# Holding a Greasy, Charged Patch: A Nanobody Against a DUF1801 Protein

How does a binder grip a surface that is oily in one place and charged in the next? Aromatic rings want nonpolar partners and lose little by shedding water. Charged groups pay to give up water and want an opposite charge in return. A good interface has to satisfy both.

The target is a DUF1801 domain-containing protein from an unclassified Chryseobacterium. The binder is a nanobody, numbered sequentially along its chain.

Target sequence: MEQYNPFVDEYIEKSQEFAQPILAHIREVVHEVCPEIEEAIKWKFPTFMYKGKILCSMVSFKAYCSMGFWLHDDMKTIKNLETDVEKTNMFSLGKITKLEDLPSKPLLKKIILEAVELTEMGVKLKKASPSKVEIEVPDYFQKV

Starting nanobody: EVQLVESGGGLVQAGGSLRLSCVASGITLKNNLNAWYRQPPGNERDWVATILGDETFYADSVKGRFTVSRDNAKNTLYLQMNSLEPEDTATYYCWDARGDIWGQGTLVTVSS

Predicted starting complex, target first:
């Protein structure tokens, strides 16, 4: 996986005009917080990968963008945010129609950093001894 | 306990249609990323379709023929498969991203 994937460039370029600066800003902040981040396209939208796991994703719809964190249930920085929809791994920050709908850059960095730290801590399986049922589930997701 | 149960698979002739269902219990599908995958005999599991909120996404091989939908009141994910081809023969699995959980699969066989 590449740290900067040209298909993410293409995704942003083909998104609606309102979404382009939003998606570019998210991408920039993710890379600032996590220089080792790798980019993939899953389910036709950008997904940010860290240590072989999905850290977060961003998606552009016709009328709004969304950013979601895979570990959102365990993230304290997200639990207290007021959003217009129920928080999920794909709708962690509500509907985003303009840059000001995102958390401030310092808060967004804090959110992303928490996700990075949880990913490092939350990998229950030792990387040197992979096996069992988790091979069946998480490895299959990466082949999409 | 979280569970996904697929149903609606079977044998169908090429050109036919089937509707698959996936009933979830112990987790709410609404506003989650839900997907259908399929595993052709002797091959790896391939992504088919995804629903996220009210938006849908499809693999190129099924676009225009398959439709994913969700009934939030029944907590059920659907896959409507039209214009079926023998290459669509596979075990179909539903998946929920929040629970990172798979169903047991339902076999679809499309005969020539």
């Amino acid at each position: 996986m590449e740290q900067y994937n040209p298909f993410v460039d293409e995704y942003i370029e083909k998104s609606q005009e309102f979404a382009q600066p939003i998606l570019a800003h998210i991408r920039e902040v993710v890379h600032e917080v996590c220089p080792e981040i790798e980019e993939a396209i899953k389910w036709k939208f950008p997904t940010f990968m860290y240590k072989g796991k999905i850290l977060c994703s961003m998606v552009s719809f016709k009328a709004y963008c969304s950013m979601g964190f895979w570990l959102h249930d365990d993230m304290k920085t997200i639990k207290n945010l007021e959003t217009d929809v129920e928080k999920t791994n794909m709708f962690s920050l509500g509907k985003i129609t303009k840059l000001e709908d995102l958390p401030s850059k310092p808060l967004l960095k804090k959110i992303i950093l928490e996700a990075v730290e949880l990913t490092e801590m939350g990998v229950k399986l030792k990387k040197a001894s992979p096996s069992k049922v988790e091979i069946e589930v998480p490895d299959y997701f990466q082949k999409v | 306990e979280v569970q996904l149960v697929e149903s609606g698979g079977g044998l169908v002739q090429a050109g036919g249609s089937l509707r698959l269902s996936c009933v979830a219990s112990g987790i709410t599908l609404k506003n989650n990323l839900n997907a259908w995958y399929r595993q052709p005999p002797g091959n790896e599991r391939d992504w088919v379709a995804t629903i996220l909120g009210d938006e849908t996404f499809y693999a190129d091989s099924v676009k225009g023929r398959f439709t994913v939908s969700r009934d939030n009141a029944k907590n059920t994910l659907y896959l409507q498969m039209n214009s079926l081809e023998p290459e669509d023969t596979a075990t179909y699995y539903c998946w929920d991203a929040r629970g990172d959980i798979w169903g047991q699969g339902t076999l679809v066989t499309v005969s020539s």

The structures are computed models, and every effect on binding is read from how a structure prediction model scores the interface; nothing here is measured.

On the target, W43, F45, F61, W70, M90 and F91 supply the greasy surface, while K44, D73, E86 and K87 supply charge. In the starting design, binder L33, L52, F57 and W95 cover nonpolar ground, R98 forms a salt bridge with target D73, and D60 forms one with target K44. The starting design is the first incumbent, and each step changes one binder residue.

## L33M

Q: Position 33 lies in CDR1. What happens when L33M swaps a branched nonpolar side chain for a longer, flexible one?

A: It scores above the incumbent. L33 packs against target W43, F45 and M90; M33 keeps all three and adds W70, as the pose shifts. The longer side chain probably helps it reach the extra ring. M33 is carried forward.

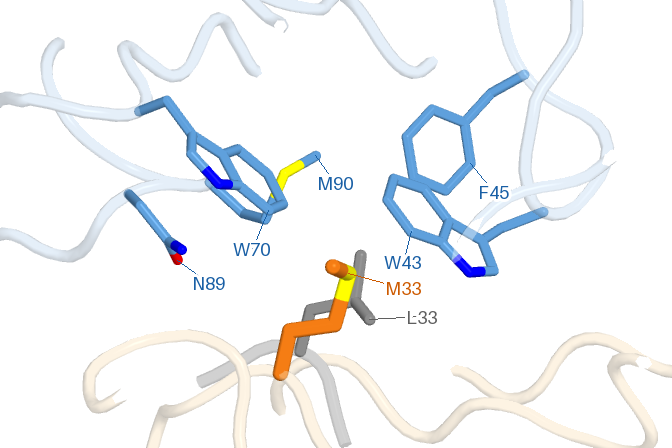
Close-up of L33M, old side chain gray and new one orange, with target W43, F45, W70, N89 and M90 in blue. In every panel, a dashed line is a polar contact in that particular model; the text goes by what most predictions agree on, which may be fewer bonds.

## F57Y

Q: F57 sits in CDR2. Can the ring take on a hydroxyl group, as in the mutation F57Y?

A: The variant scores far below the incumbent. F57 packs against target K44, F45 and F61, whereas with Y57 the model finds no placement it trusts. The added polar group may be unwelcome in this largely nonpolar setting. F57 stays.

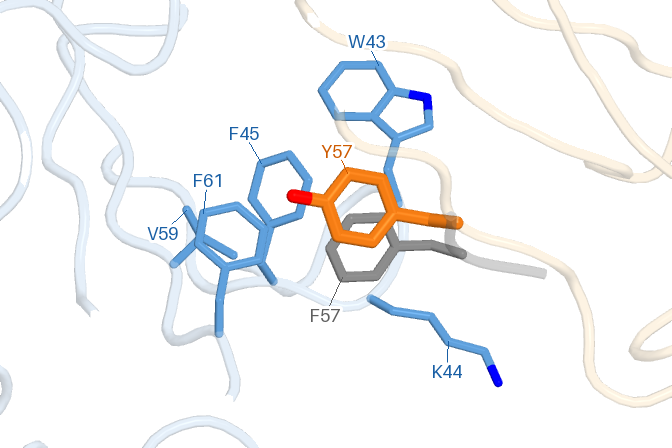
Close-up of F57Y with target W43, K44, F45, V59 and F61.

## W95L

Q: W95 is in CDR3. Would a smaller, non-aromatic side chain do its job in W95L?

A: No: W95L is predicted to destabilize the complex severely. W95 lies against target W43 and W70, and the leucine variant yields no dependable pose. Leucine is nonpolar too, so the likely loss is the broad aromatic surface. W95 stays.

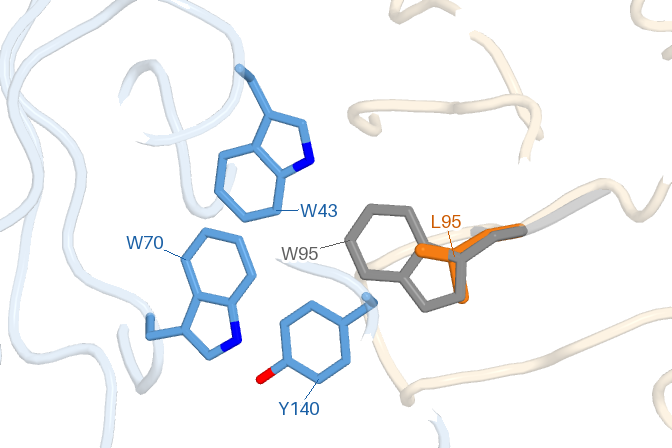
Close-up of W95L, laid onto the earlier design's pose, with target W43, W70 and Y140.

## W95M

Q: What if the same CDR3 position receives a long, flexible side chain instead, through W95M?

A: This also scores below the incumbent, though the drop is not as large as with leucine. M95 only grazes target W43 and no longer packs against W70. The pose shifts, and M33 and A97 gain backbone hydrogen bonds to target N89 and W70, respectively. Those do not make up the deficit, perhaps because methionine also lacks tryptophan's broad ring. W95 remains.

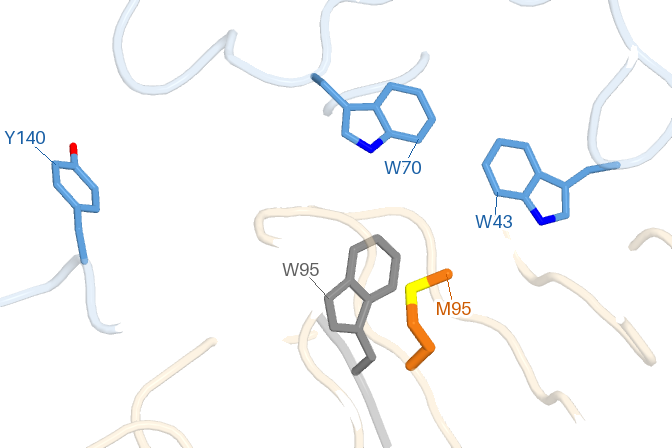
Close-up of W95M with target W43, W70 and Y140.

## E55D

Q: E55 belongs to CDR2. Does it matter if E55D keeps the negative charge but shortens the side chain?

A: It matters a great deal: the mutant scores far below the incumbent. E55 packs against target F61, and D55 leaves the model without a credible pose. Since the charge is unchanged, the shorter reach is the natural suspect. E55 stays.

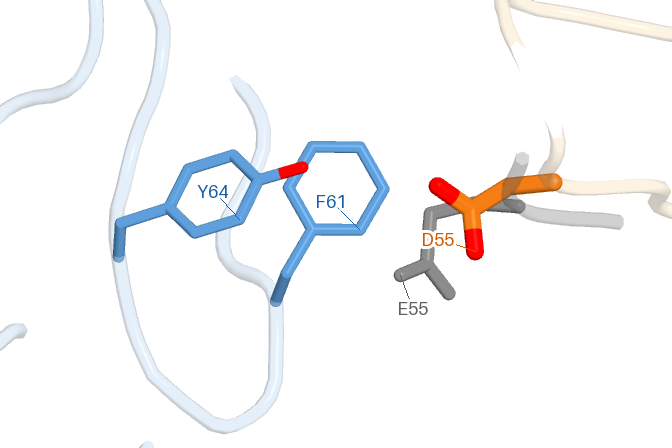
Close-up of E55D with target F61 and Y64.

## E55R

Q: Now E55R offers length but reverses the charge. Is reach enough?

A: Not in this prediction, which again puts the variant far below the incumbent. The packing of E55 on target F61 gives way to an R55 model with no reliable placement. Reach alone does not seem to suffice; the acidic group may matter as well. E55 is retained.

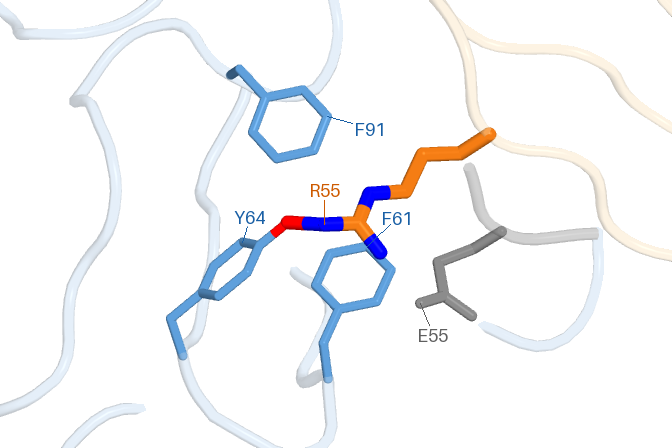
Close-up of E55R with target F61, Y64 and F91.

## R98L

Q: R98 is a CDR3 residue. What does the complex lose, or gain, when R98L makes it nonpolar?

A: R98L is predicted to destabilize the complex strongly. In the incumbent, R98 lies lightly against target H72, D73, E86, K87, T88 and N89; L98 just brushes N89. Leucine cannot offer a positive charge to the acidic D73 and E86, which plausibly explains the fall. R98 stays.

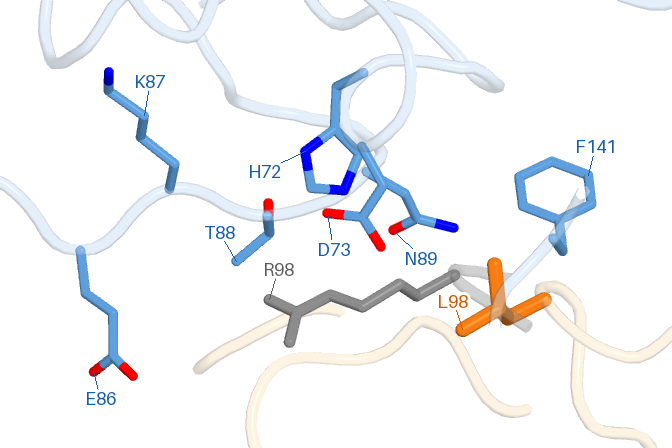
Close-up of R98L with target H72, D73, E86, K87, T88, N89 and F141.

## F57Q

Q: Back in CDR2, F57Q replaces the ring with a polar, uncharged amide. Will that suit the surface?

A: It scores far below the incumbent. F57 had packed against target K44, F45 and F61, but Q57 gives no pose worth trusting. As with tyrosine, polarity is a reasonable suspect, and here the ring is gone too. F57 holds its place.

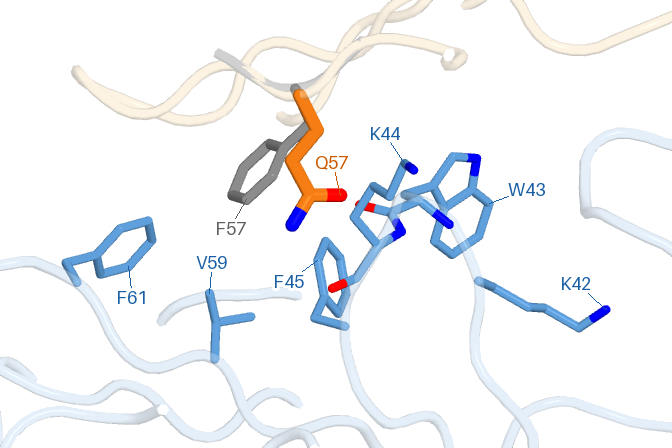
Close-up of F57Q, laid onto the earlier design's pose, with target K42, W43, K44, F45, V59 and F61.

## F57V

Q: Suppose position 57 stays nonpolar but gets smaller. How does F57V fare?

A: It scores above the incumbent. V57 keeps its packing on target K44 and gives up F45 and F61. The pose shifts, and neighboring Y58 gains a backbone hydrogen bond to K44. A compact nonpolar side chain may simply fit better here. The new incumbent carries L33M + F57V.

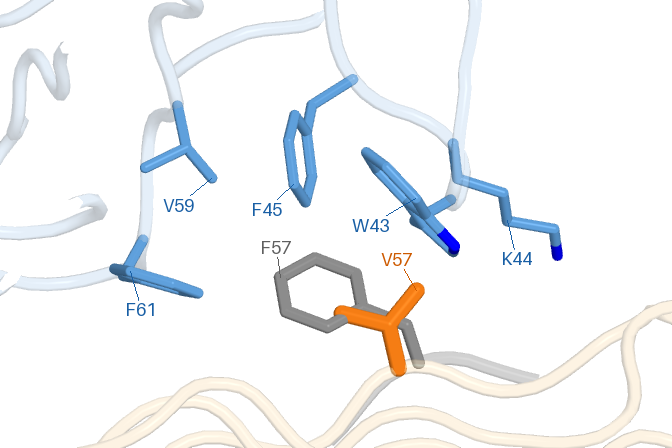
Close-up of F57V with target W43, K44, F45, V59 and F61.

## D100F

Q: D100 lies in CDR3. What does a large aromatic ring bring in D100F?

A: The variant scores below the incumbent. D100 has no steady target contact, while F100 packs against target S129. As the pose shifts, L52 and V57 gain packing on F45, M33 loses it, and binder K63 comes near the like-charged K44. One possible reason for the drop is the loss of D100's negative charge, though the contacts don't prove it. D100 stays.

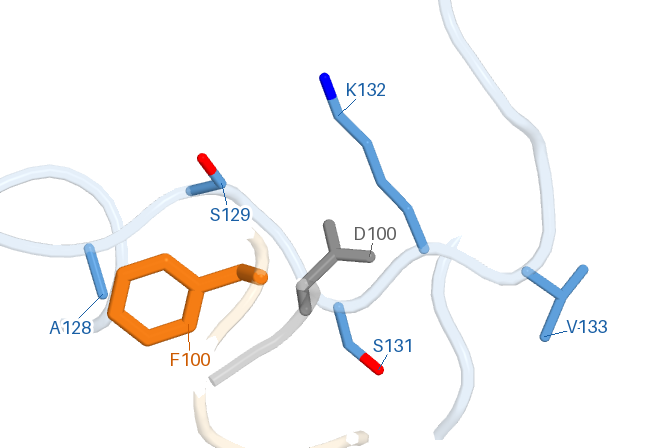
Close-up of D100F with target A128, S129, S131, K132 and V133.

## D100S

Q: Would D100S, small and polar but uncharged, be a gentler mutation?

A: It too is predicted to destabilize the complex. Neither D100 nor S100 makes a steady target contact, so the contacts do not explain the result. Losing the negative charge remains only a possibility. D100 is kept.

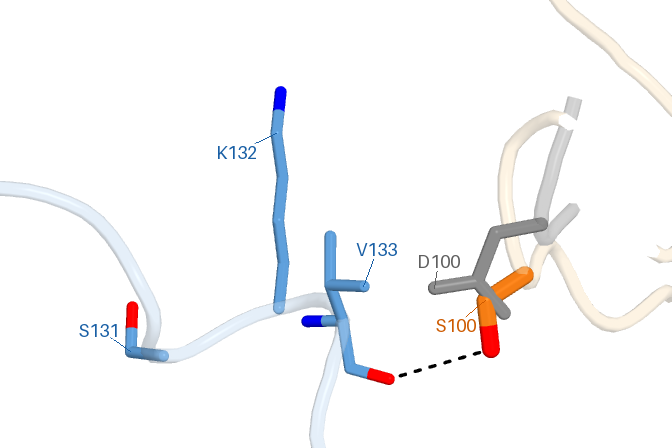
Close-up of D100S with target S131, K132 and V133.

## E55K

Q: Position 55 returns with E55K, another long side chain of opposite charge. Can it stand in for glutamate?

A: The answer is a score far below the incumbent. E55 now packs against target F61 and Y64 and hydrogen-bonds to Y64; K55 keeps only the F61 packing. The pose shifts and L52 gains contact with F45, without rescuing the score. A lysine cannot supply the acidic group, which is the likeliest shortcoming. E55 stays.

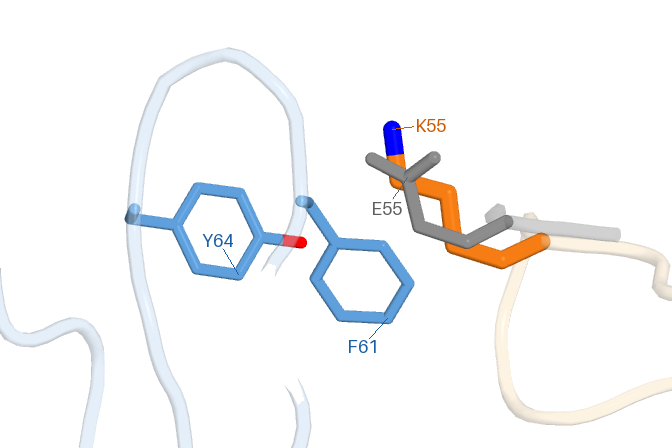
Close-up of E55K with target F61 and Y64.

## A59K

Q: A59 sits at the CDR2 edge of the interface. What does A59K do by adding a long, positively charged side chain?

A: It scores below the incumbent. A59 merely grazes target K44, and K59 makes no steady contact at all once the pose shifts. Two positive charges repel, so lysine facing lysine is a plausible cause. A59 remains.

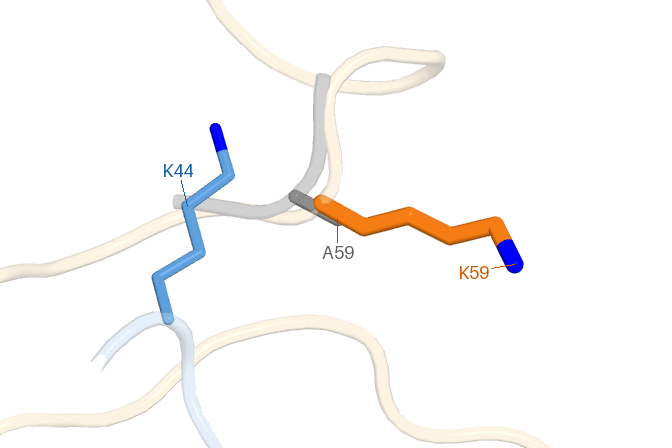
Close-up of A59K with target K44.

## D100L

Q: Could a nonpolar but non-aromatic side chain find a home at CDR3 position 100, as D100L?

A: It finds contacts, yet scores below the incumbent. L100 packs against target W70 and L125, where D100 had no steady partner. With the shifted pose, Y37 also gains P138 and W47 gains Y140. More packing does not mean a better score here; lost negative charge is again a possible, unproven reason. D100 stays.

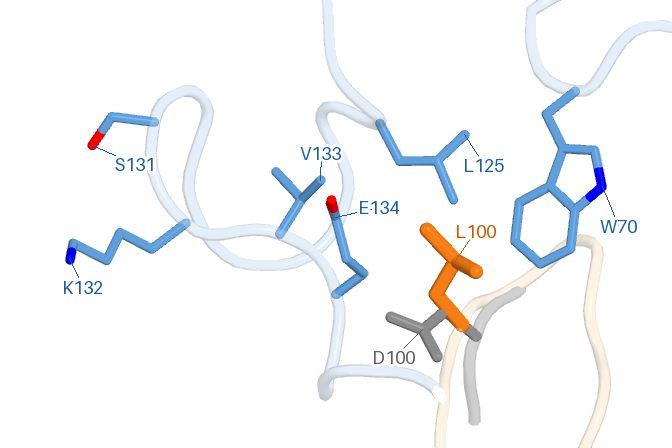
Close-up of D100L with target W70, L125, S131, K132, V133 and E134.

## L52M

Q: L52 is a CDR2 residue on nonpolar ground. Does L52M change the balance?

A: Hardly: it scores level with the incumbent. L52 packs on target F61, M90 and F91; M52 keeps F61 and M90, trading F91 for F45. One nonpolar side chain appears to replace the other without clear gain. L52 is kept.

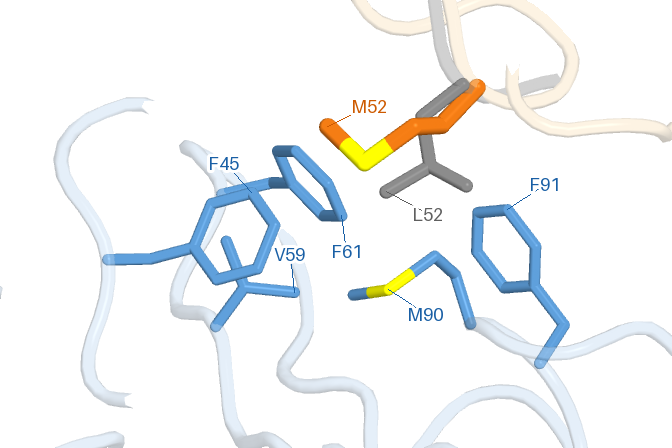
Close-up of L52M with target F45, V59, F61, M90 and F91.

## T50V

Q: T50, also in CDR2, carries a hydroxyl. What if T50V exchanges it for a methyl group at nearly the same size?

A: T50V is predicted to stabilize the complex, scoring above the incumbent. T50 scarcely meets target W43, while V50 packs against it. The pose shifts, and R98 gains packing on N89. A fully nonpolar side chain plausibly suits the tryptophan better. The incumbent now carries L33M + F57V + T50V.

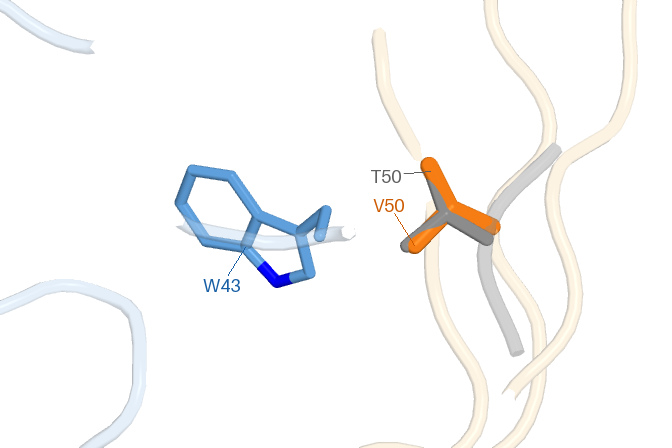
Close-up of T50V with target W43.

## V57F

Q: With V50 in place, does the original phenylalanine deserve another chance, through V57F?

A: It scores below the incumbent. F57 regains packing on target F45 and F61 but gives up K44. Meanwhile E55 loses both its packing and its hydrogen bond to Y64, and R98 loses N89. The bulkier ring may disturb its surroundings more than its own contacts repay. V57 stays.

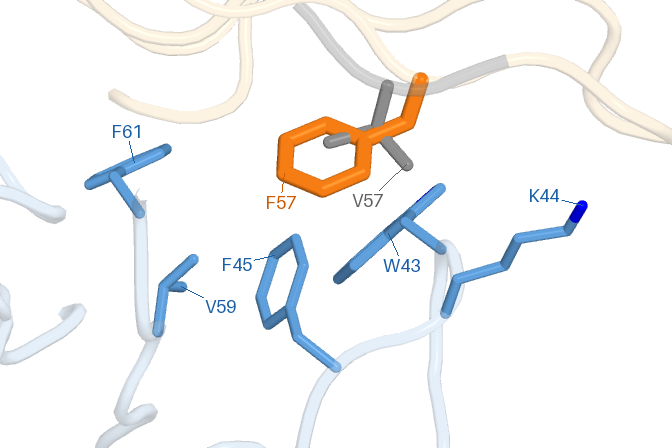
Close-up of V57F with target W43, K44, F45, V59 and F61.

## M33R

Q: Finally, M33R puts a positive charge in the middle of CDR1's greasy contact. Can the surface accept it?

A: The prediction is a score far below the incumbent. M33 packs on target W43, F45, W70 and M90; R33 holds only W43 and W70, and R98 loses N89. Burying a charge against nonpolar neighbors is costly, which probably accounts for much of the loss. M33 stays.

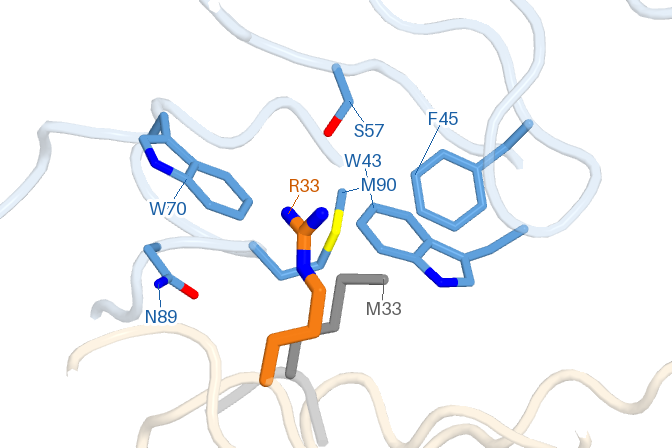
Close-up of M33R with target W43, F45, W70, N89 and M90, plus S57.

## The design that remains

The overall best is the nanobody with L33M + F57V + T50V, predicted to be far better than the starting design, with a confidently modelled interface.

Final nanobody: EVQLVESGGGLVQAGGSLRLSCVASGITLKNNMNAWYRQPPGNERDWVAVILGDETVYADSVKGRFTVSRDNAKNTLYLQMNSLEPEDTATYYCWDARGDIWGQGTLVTVSS

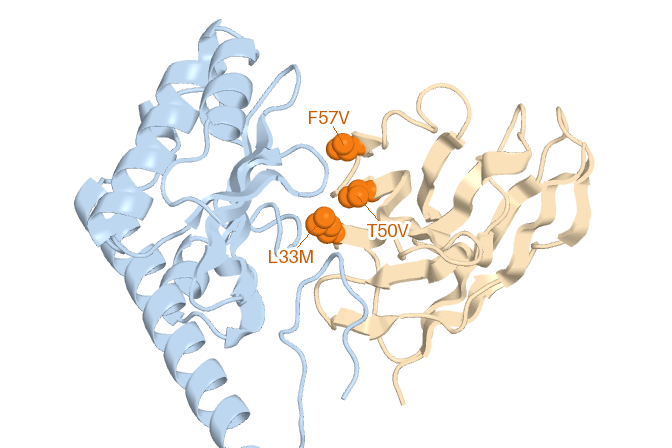
The whole final complex, target pale blue and binder pale orange, with the side chains that differ from the start as orange spheres.

## What this target wants from a binder

The predictions favor a nonpolar center. Position 95 calls for tryptophan against target W43 and W70; leucine and methionine both fall short. Position 33 favors methionine over leucine and rejects arginine. Valine at 50 improves on threonine beside W43, and position 52 accepts leucine or methionine equally.

At 57, small and nonpolar is best: valine outscores phenylalanine in two backgrounds, while tyrosine and glutamine do far worse.

Around that center, charge needs care. Position 55 favors glutamate, with both its length and its acid, near F61 and Y64; aspartate, arginine and lysine all fail badly. Position 98 favors arginine, which salt-bridges D73 in the final model, though only leucine was tried instead. Keep aspartate at 100, for reasons the contacts leave open, and avoid lysine at 59, near K44.

The broader lesson is that adding contacts is no guarantee of a better score. What the predictions reward is a side chain whose size, polarity and charge all suit its neighbors.